Biochemist: The target is TrmO, the tRNA (N6-threonylcarbamoyladenosine(37)-N6)-methyltransferase from Rhodobacterales.

Target sequence: MLDKPLKDSEIATDIAVPRDATLGFVGHVETPWTRREDCPKQGRHDGPDCAIVLTPPWDAALAGIERFETLEVYLWFHLARRDLLVIDPSHGGGPRGVFALRSPVRPNPIAVSTVKLVARQGNRLIVRGLEAVNGTPLIDLKPGRCPRS

Starting binder: NKKSRELLAKLEELKERLEKTGDLEALEQLIDVHEEAFEIKDYRIAQEAFFAANYFVQEVDKEKAYKILDRFNKINKEYYAKLNQ

Folding the sequences together gives this model.
């Protein structure tokens, strides 16, 4: 069984997400959580050290990254359902369309986390603030909106 | 090189099998391609095998998915930890 049955208020589609474009993943994360239920609900900058691992040659694109205190990390939540249009979050507010939520349950399960950059070790960035399952694919990195002075 | 071309062909065959039929054995065979690609230092093929598996893992039951991904992650940890040391 892949997932729980839908609540009456939730809506799924049987239409497959179109493959109009392709993503090139440039790395993955290393975190202490091997299952989705083990992940914290939100990343904490005082939480455990995690790593962002860049796949060669994309690690060369890290040049200059160390000047930033925070990074925006774009992840592909590869285990999230992609067929739901309306979900009813357990923590209230009633049913909403997935685009009215930040949930990774959506047609393209892209999640964005702002993490503290602790250090760089070659093709690895040591960071704090991830909430993803170990091995989650990396789409992209951008500097945080408040660069280090 | 010849080994990279052979692995790429195998990778593309496995991706086609997954896309057309949901062939779960193809998902597990991507683990072999991933490890062999690391051994010949073709990190692009290694990455493509890992991410193809991640893309299709939603087609299998959750416990099998975690088992397959755990095998990939163990291999990644061994090989990527050696890069740029």
């Amino acid at each position: 069984m892949l997932d729980k049955p839908l609540k009456d208020s939730e809506i799924a589609t049987d239409i497959a997400v179109p493959r109009d474009a392709t993503l090139g993943f440039v790395g993955h994360v290393e975190t202490p959580w091997t299952r989705r239920e083990d992940c914290p609900k939100q990343g904490r900058h005082d939480g455990p050290d995690c790593a962002i691992v860049l796949t060669p040659p994309w690690d060369a694109a890290l040049a200059g990254i160390e000047r930033f205190e925070t990074l925006e990390v774009y992840l592909w939540f590869h285990l999230a359902r992609r067929d739901l249009l309306v979900i009813d979050p357990s923590h209230g507010g009633g049913p909403r369309g997935v685009f009215a939520l930040r949930s990774p349950v959506r047609p393209n399960p892209i999640a964005v986390s702002t993490v503290k950059l602790v250090a760089r070790q070659g093709n690895r960035l040591i960071v704090r603030g991830l909430e993803a399952v170990n091995g989650t694919p990396l789409i992209d990195l951008k500097p945080g909106r408040c660069p280090r002075s | 090189n010849k080994k990279s071309r052979e692995l790429l062909a195998k990778l593309e065959e496995l991706k086609e099998r997954l896309e057309k039929t949901g062939d779960l054995e193809a998902l597990e065979q991507l683990i072999d391609v991933h490890e062999e690609a690391f051994e010949i230092k073709d990190y692009r093929i290694a990455q493509e095998a890992f991410f193809a598996a991640n893309y299709f893992v939603q087609e299998v039951d959750k416990e099998k998915a975690y088992k397959i991904l755990d095998r990939f992650n163990k291999i990644n940890k061994e090989y990527y930890a050696k890069l740029n040391q």

Structural biologist: Every structure and outcome here is a model's prediction, untested by experiment.

Biochemist: Tell me whether Y43W/F50Y/Q58L/N73I binds better or worse than the starting binder, our first reference.

Structural biologist: Worse, by prediction, with no reliable pose. In the reference, binder Y43 rests on target P56 and binder F50 on target H28 and G135. Binder Q58 and N73 hydrogen-bond to the target's backbone, which leucine and isoleucine side chains cannot do, but no substitution can be blamed individually.

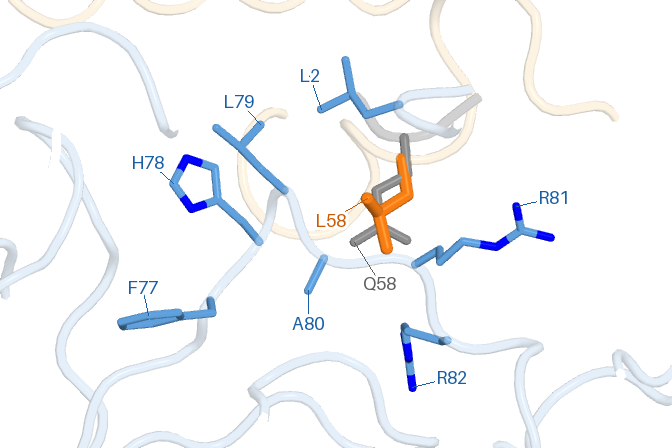
Q58L near target H78, L79 and A80, with the old side chain gray, the new one orange and target residues blue. Throughout, dashed lines are the polar contacts of just the one model drawn; only those that persist from model to model count as bonds in the text.

Biochemist: Does binding get worse or better with N73T?

Structural biologist: Most likely neither. This helix 4 position trades a hydrogen bond to target N134's backbone for packing on target E30. The pose shifts and binder N54 picks up that bond, perhaps compensating. The reference stays.

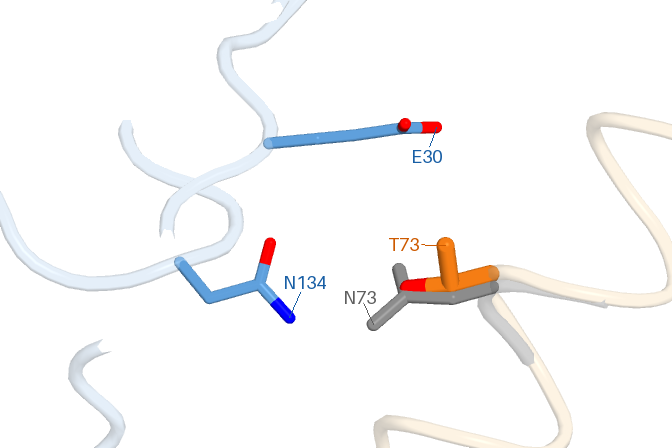
N73T with target E30 and N134, the old binder overlaid on the new pose.

Biochemist: Is the Y43E mutant a stronger binder?

Structural biologist: No, it is predicted to bind about as well, so we leave it. Glutamate still lies against target P56, suggesting that this helix 3 contact needs no aromatic ring.

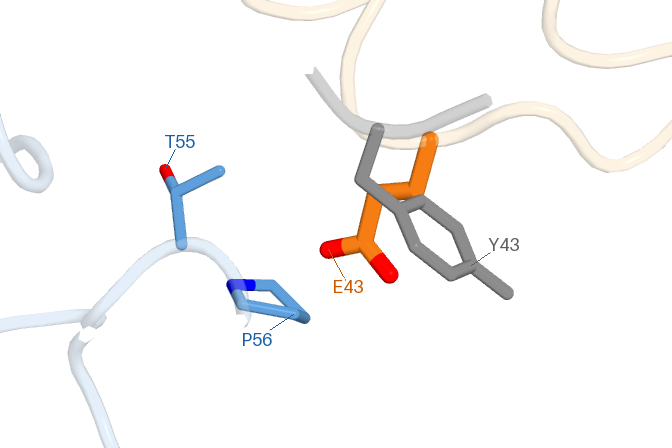
Y43E beside target T55 and P56.

Biochemist: Does Y80Q undermine what the reference does well?

Structural biologist: Yes, predicted binding falls, and no dependable pose emerges. From helix 4, the tyrosine packs on target H28, V53 and T55 and hydrogen-bonds to T55. Glutamine can hydrogen-bond too, but probably cannot replace the ring's broad surface.

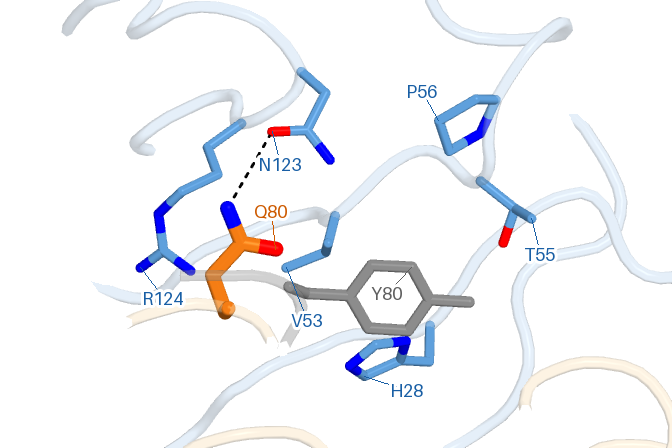
Y80Q near target H28, V53 and T55.

Biochemist: Does D61L weaken binding?

Structural biologist: No, it strengthens it in the model and becomes the reference. The loop aspartate only grazes target L2, and leucine makes no steady contact in this mutant, so the benefit may be indirect. The pose shifts, bringing binder Q47 against target F25 and binder F51 against target H28, while binder N54 leaves target H78.

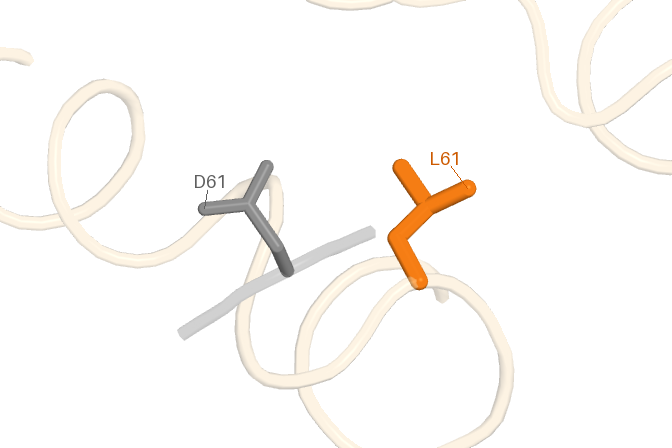
D61L, the old binder overlaid on the new pose, with no target residue close enough to draw.

Biochemist: Would F51Y strengthen the binder's grip?

Structural biologist: No, the predicted grip is far weaker, with no trustworthy pose. This helix 3 phenylalanine nestles against target F25, H28 and P137. Tyrosine adds only a hydroxyl, so I infer that this largely nonpolar patch lacks room or a partner for it.

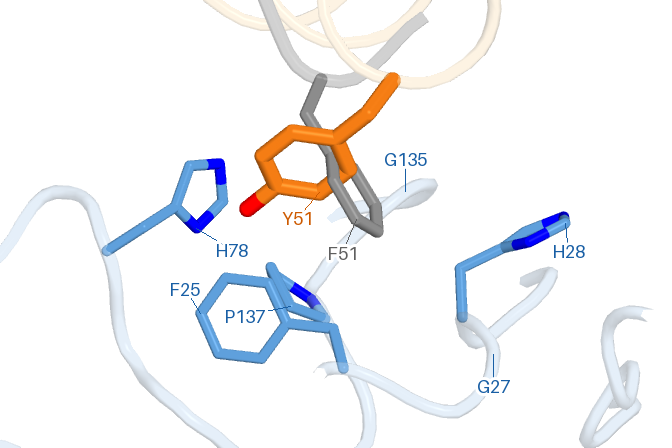
F51Y overlaid on the reference pose, near target F25, H28 and P137.

Biochemist: Tell me whether V57A leaves binding better or worse.

Structural biologist: Better, as modelled, and it becomes the reference. Neither side chain at this helix 3 position touches the target steadily. Binder Q47 gains a hydrogen bond to target G27's backbone, while binder E63 loses its salt bridge with target R35. Alanine favors helices, which may help, but the contacts give no clear explanation.

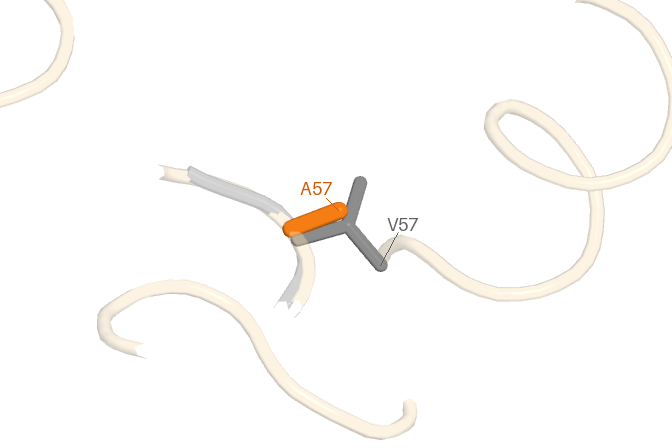
V57A, with no target residue close enough to draw.

Biochemist: Does binding get worse or better with F51Q?

Structural biologist: Much worse, most likely. Glutamine keeps contact with target P137 and hydrogen-bonds to target G135's backbone, but gives up the ring's packing on target F25 and H28. Binder Q47 also loses hold of target F25. A new hydrogen bond seems poor payment for that nonpolar fit.

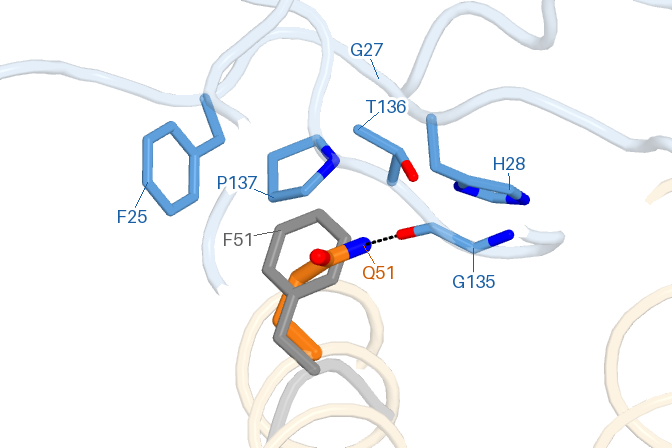
F51Q among target F25, H28, G135 and P137.

Biochemist: Is R44F/F50Y/N54V/V60T a stronger binder?

Structural biologist: Yes, far stronger by prediction, and it is our new reference. All are in helix 3. Binder Y50 keeps the phenylalanine's packing on target H28 and G135, and binder V54 settles on target G135, which the asparagine only brushed. Binder F44 and T60 make no steady contact. Elsewhere, binder Y55 gains target P137 and binder E63 regains target R35, though binder E59 loses its salt bridge to target R36. Closer packing may help, but no substitution earns the credit alone.

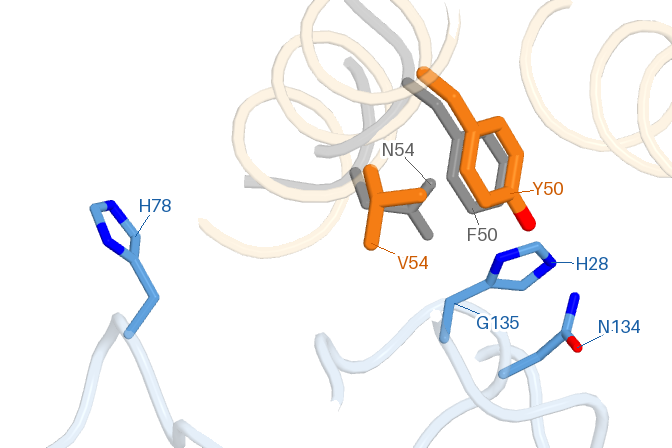
F50Y and N54V near target H28, H78, N134 and G135.

Biochemist: Does Y50A undermine what the reference does well?

Structural biologist: Yes, severely in the prediction, and no convincing pose remains. Alanine's methyl presumably cannot span target H28 and G135 as phenylalanine and tyrosine do. Glycine has no side chain, so a flat ring can lie close against it.

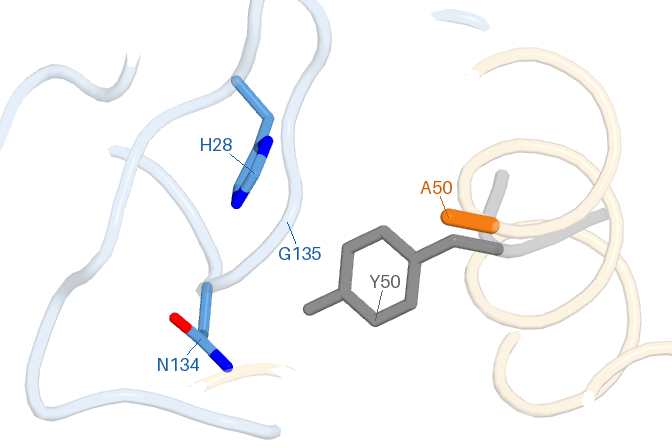
Y50A overlaid on the reference pose, near target H28, N134 and G135.

Biochemist: Does Y43F/Q47K/Y50G/Y80T weaken binding?

Structural biologist: Yes, predicted binding drops sharply, without a reliable pose. Position 43 keeps a ring, but lysine replaces binder Q47, which hydrogen-bonds to target T55 and the backbone of target F25. The rings at binder positions 50 and 80 also go. Removing either was costly before, so they are plausible causes.

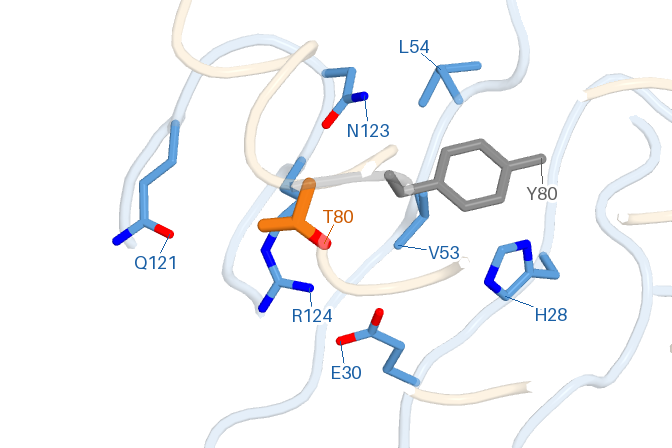
Y80T overlaid on the reference pose, near target H28, V53 and N123.

Biochemist: Would F51Y/Q58R/Y66F/L83K strengthen the grip?

Structural biologist: No, it weakens the modelled grip greatly, leaving the pose uncertain. In the reference, binder Q58 only skims the target, binder Y66 lies on target R35, and binder L83 on target P56. F51Y was damaging alone and could account for this, so we learn little about the others.

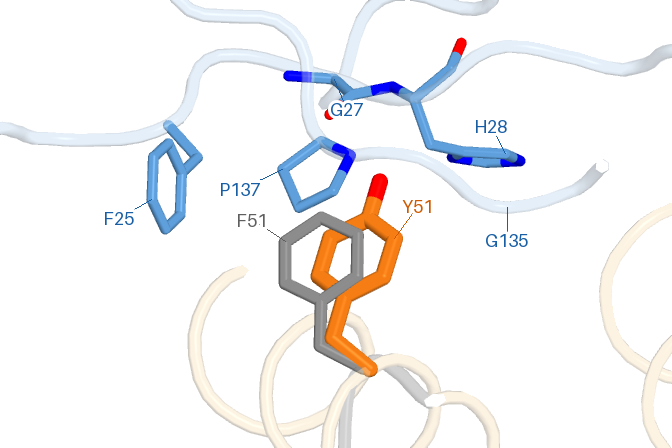
F51Y overlaid on the reference pose, beside target F25, H28 and P137.

Biochemist: Tell me whether F51Y/E63I/Y66Q/N73V leaves binding better or worse.

Structural biologist: Far worse, by prediction, with no settled pose. In helix 4, it removes the charge and the ring that hold target R35, and the amide that hydrogen-bonds to target N134. Those losses may matter, but F51Y again obscures their cost.

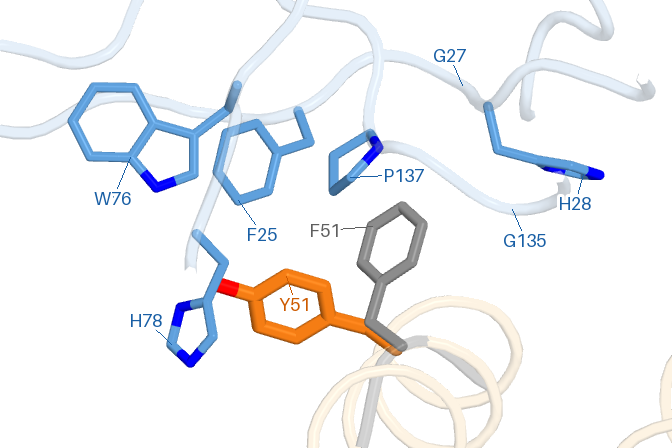
F51Y overlaid on the reference pose, with target F25, H28, H78 and P137.

Biochemist: Does binding get worse or better with L83S?

Structural biologist: Much worse, most likely. Near the end of helix 4, leucine covers target P56, whereas the small, polar serine merely grazes target N123. Binder Y80's backbone also loses its hydrogen bond to target N123. The leucine may seat this end of the helix, although Y43E lost the same leucine contact harmlessly in an earlier design.

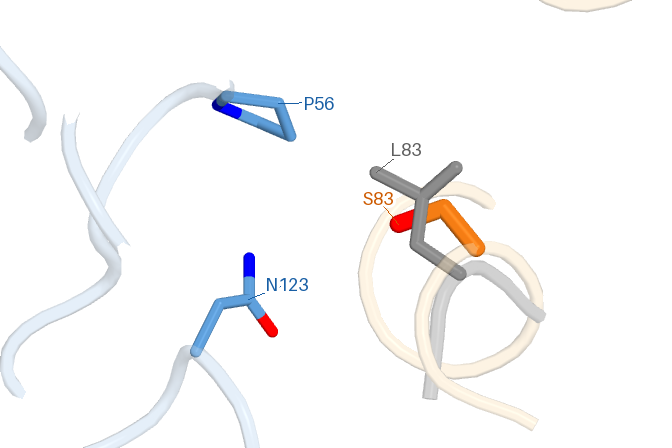
L83S near target P56 and N123.

Biochemist: Is the Y80P mutant a stronger binder?

Structural biologist: No, it is predicted to be far weaker and has no credible pose. Proline removes the ring that packs on target H28 and V53 and the hydroxyl available to target T55. Lacking a backbone NH, it may also distort helix 4.

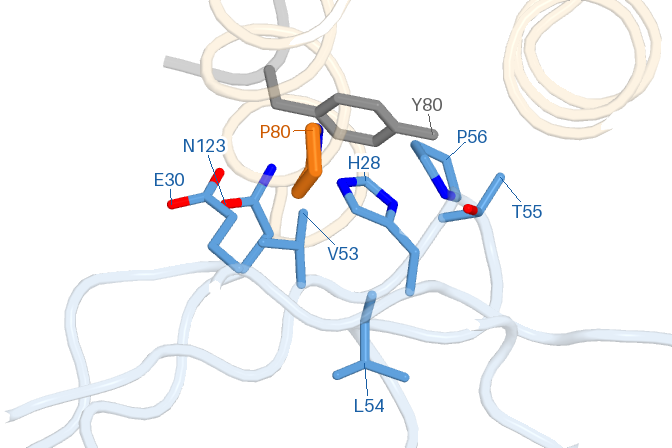
Y80P overlaid on the reference pose, near target H28, V53 and T55.

Biochemist: Does Y43I/Y66D/K77Q/N84L undermine what the reference does well?

Structural biologist: Yes, heavily in the model, which finds no firm pose. The rings against target P56 and R35 go. Binder K77 packs on target E30 but sits near the like-charged target R124, so glutamine could cut either way. Leucine cannot reproduce binder N84's side-chain hydrogen bonds around target Q121 and N123. The individual costs cannot be separated.

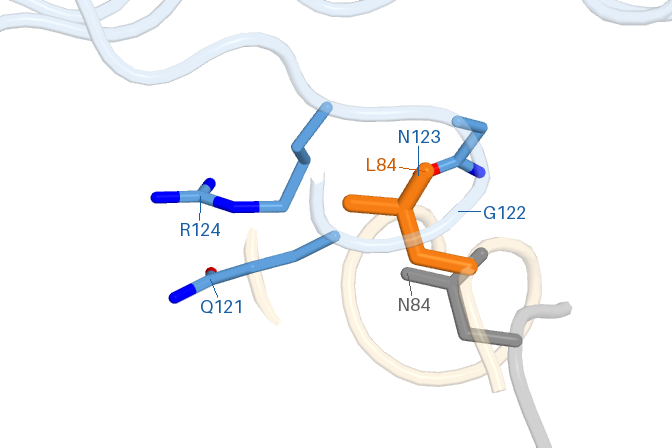
N84L overlaid on the reference pose, near target Q121, G122 and N123.

Biochemist: Does Y55W weaken binding?

Structural biologist: No, predicted binding looks about unchanged, and the reference stays. From helix 3, tryptophan keeps the packing on target H78 and P137 and reaches target F25, but binder Q47 stops packing there. The gain and loss may cancel.

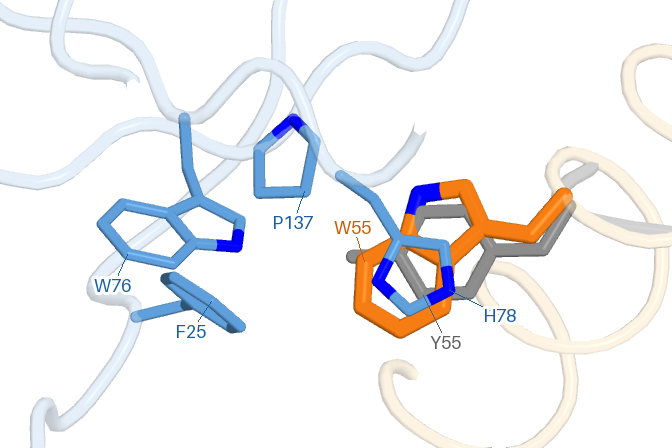
Y55W among target F25, W76, H78 and P137.

Biochemist: Which design comes out best overall?

Structural biologist: The one carrying D61L, V57A and R44F/F50Y/N54V/V60T. It has a confidently modelled interface and is predicted to bind far better than the starting binder.

Final binder: NKKSRELLAKLEELKERLEKTGDLEALEQLIDVHEEAFEIKDYFIAQEAYFAAVYFAQETLKEKAYKILDRFNKINKEYYAKLNQ

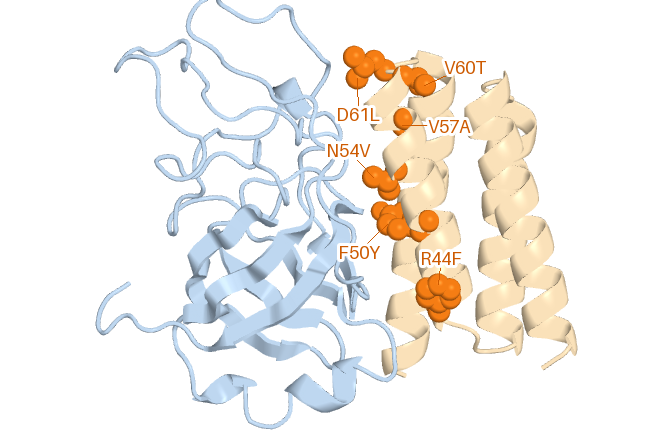
The final complex, with the target pale blue, the binder pale orange and side chains that differ from the start as orange spheres.

Biochemist: What does this target want from a binder?

Structural biologist: The predictions favor ring and nonpolar packing from helices 3 and 4. They want phenylalanine at binder position 51 against target F25, H28 and P137, an aromatic ring at 50 over target H28 and G135, tyrosine at 80 on target H28, V53 and T55, and leucine at 83 on target P56. Binder position 55 takes tyrosine or tryptophan. Leucine at 61 and alanine at 57 are favored, perhaps indirectly, and valine at 54 only as part of a group.

Polar contacts surround that core, from binder Q47 to target F25 and T55, binder E63 to target R35, and binder N84 to target Q121 and N123, though none of these positions is changed alone. Binder positions 43 and 73 tolerate glutamate and threonine, respectively, in the starting design. The predictions argue against a hydroxyl or amide at 51, losing the ring at 50 or 80, and serine at 83.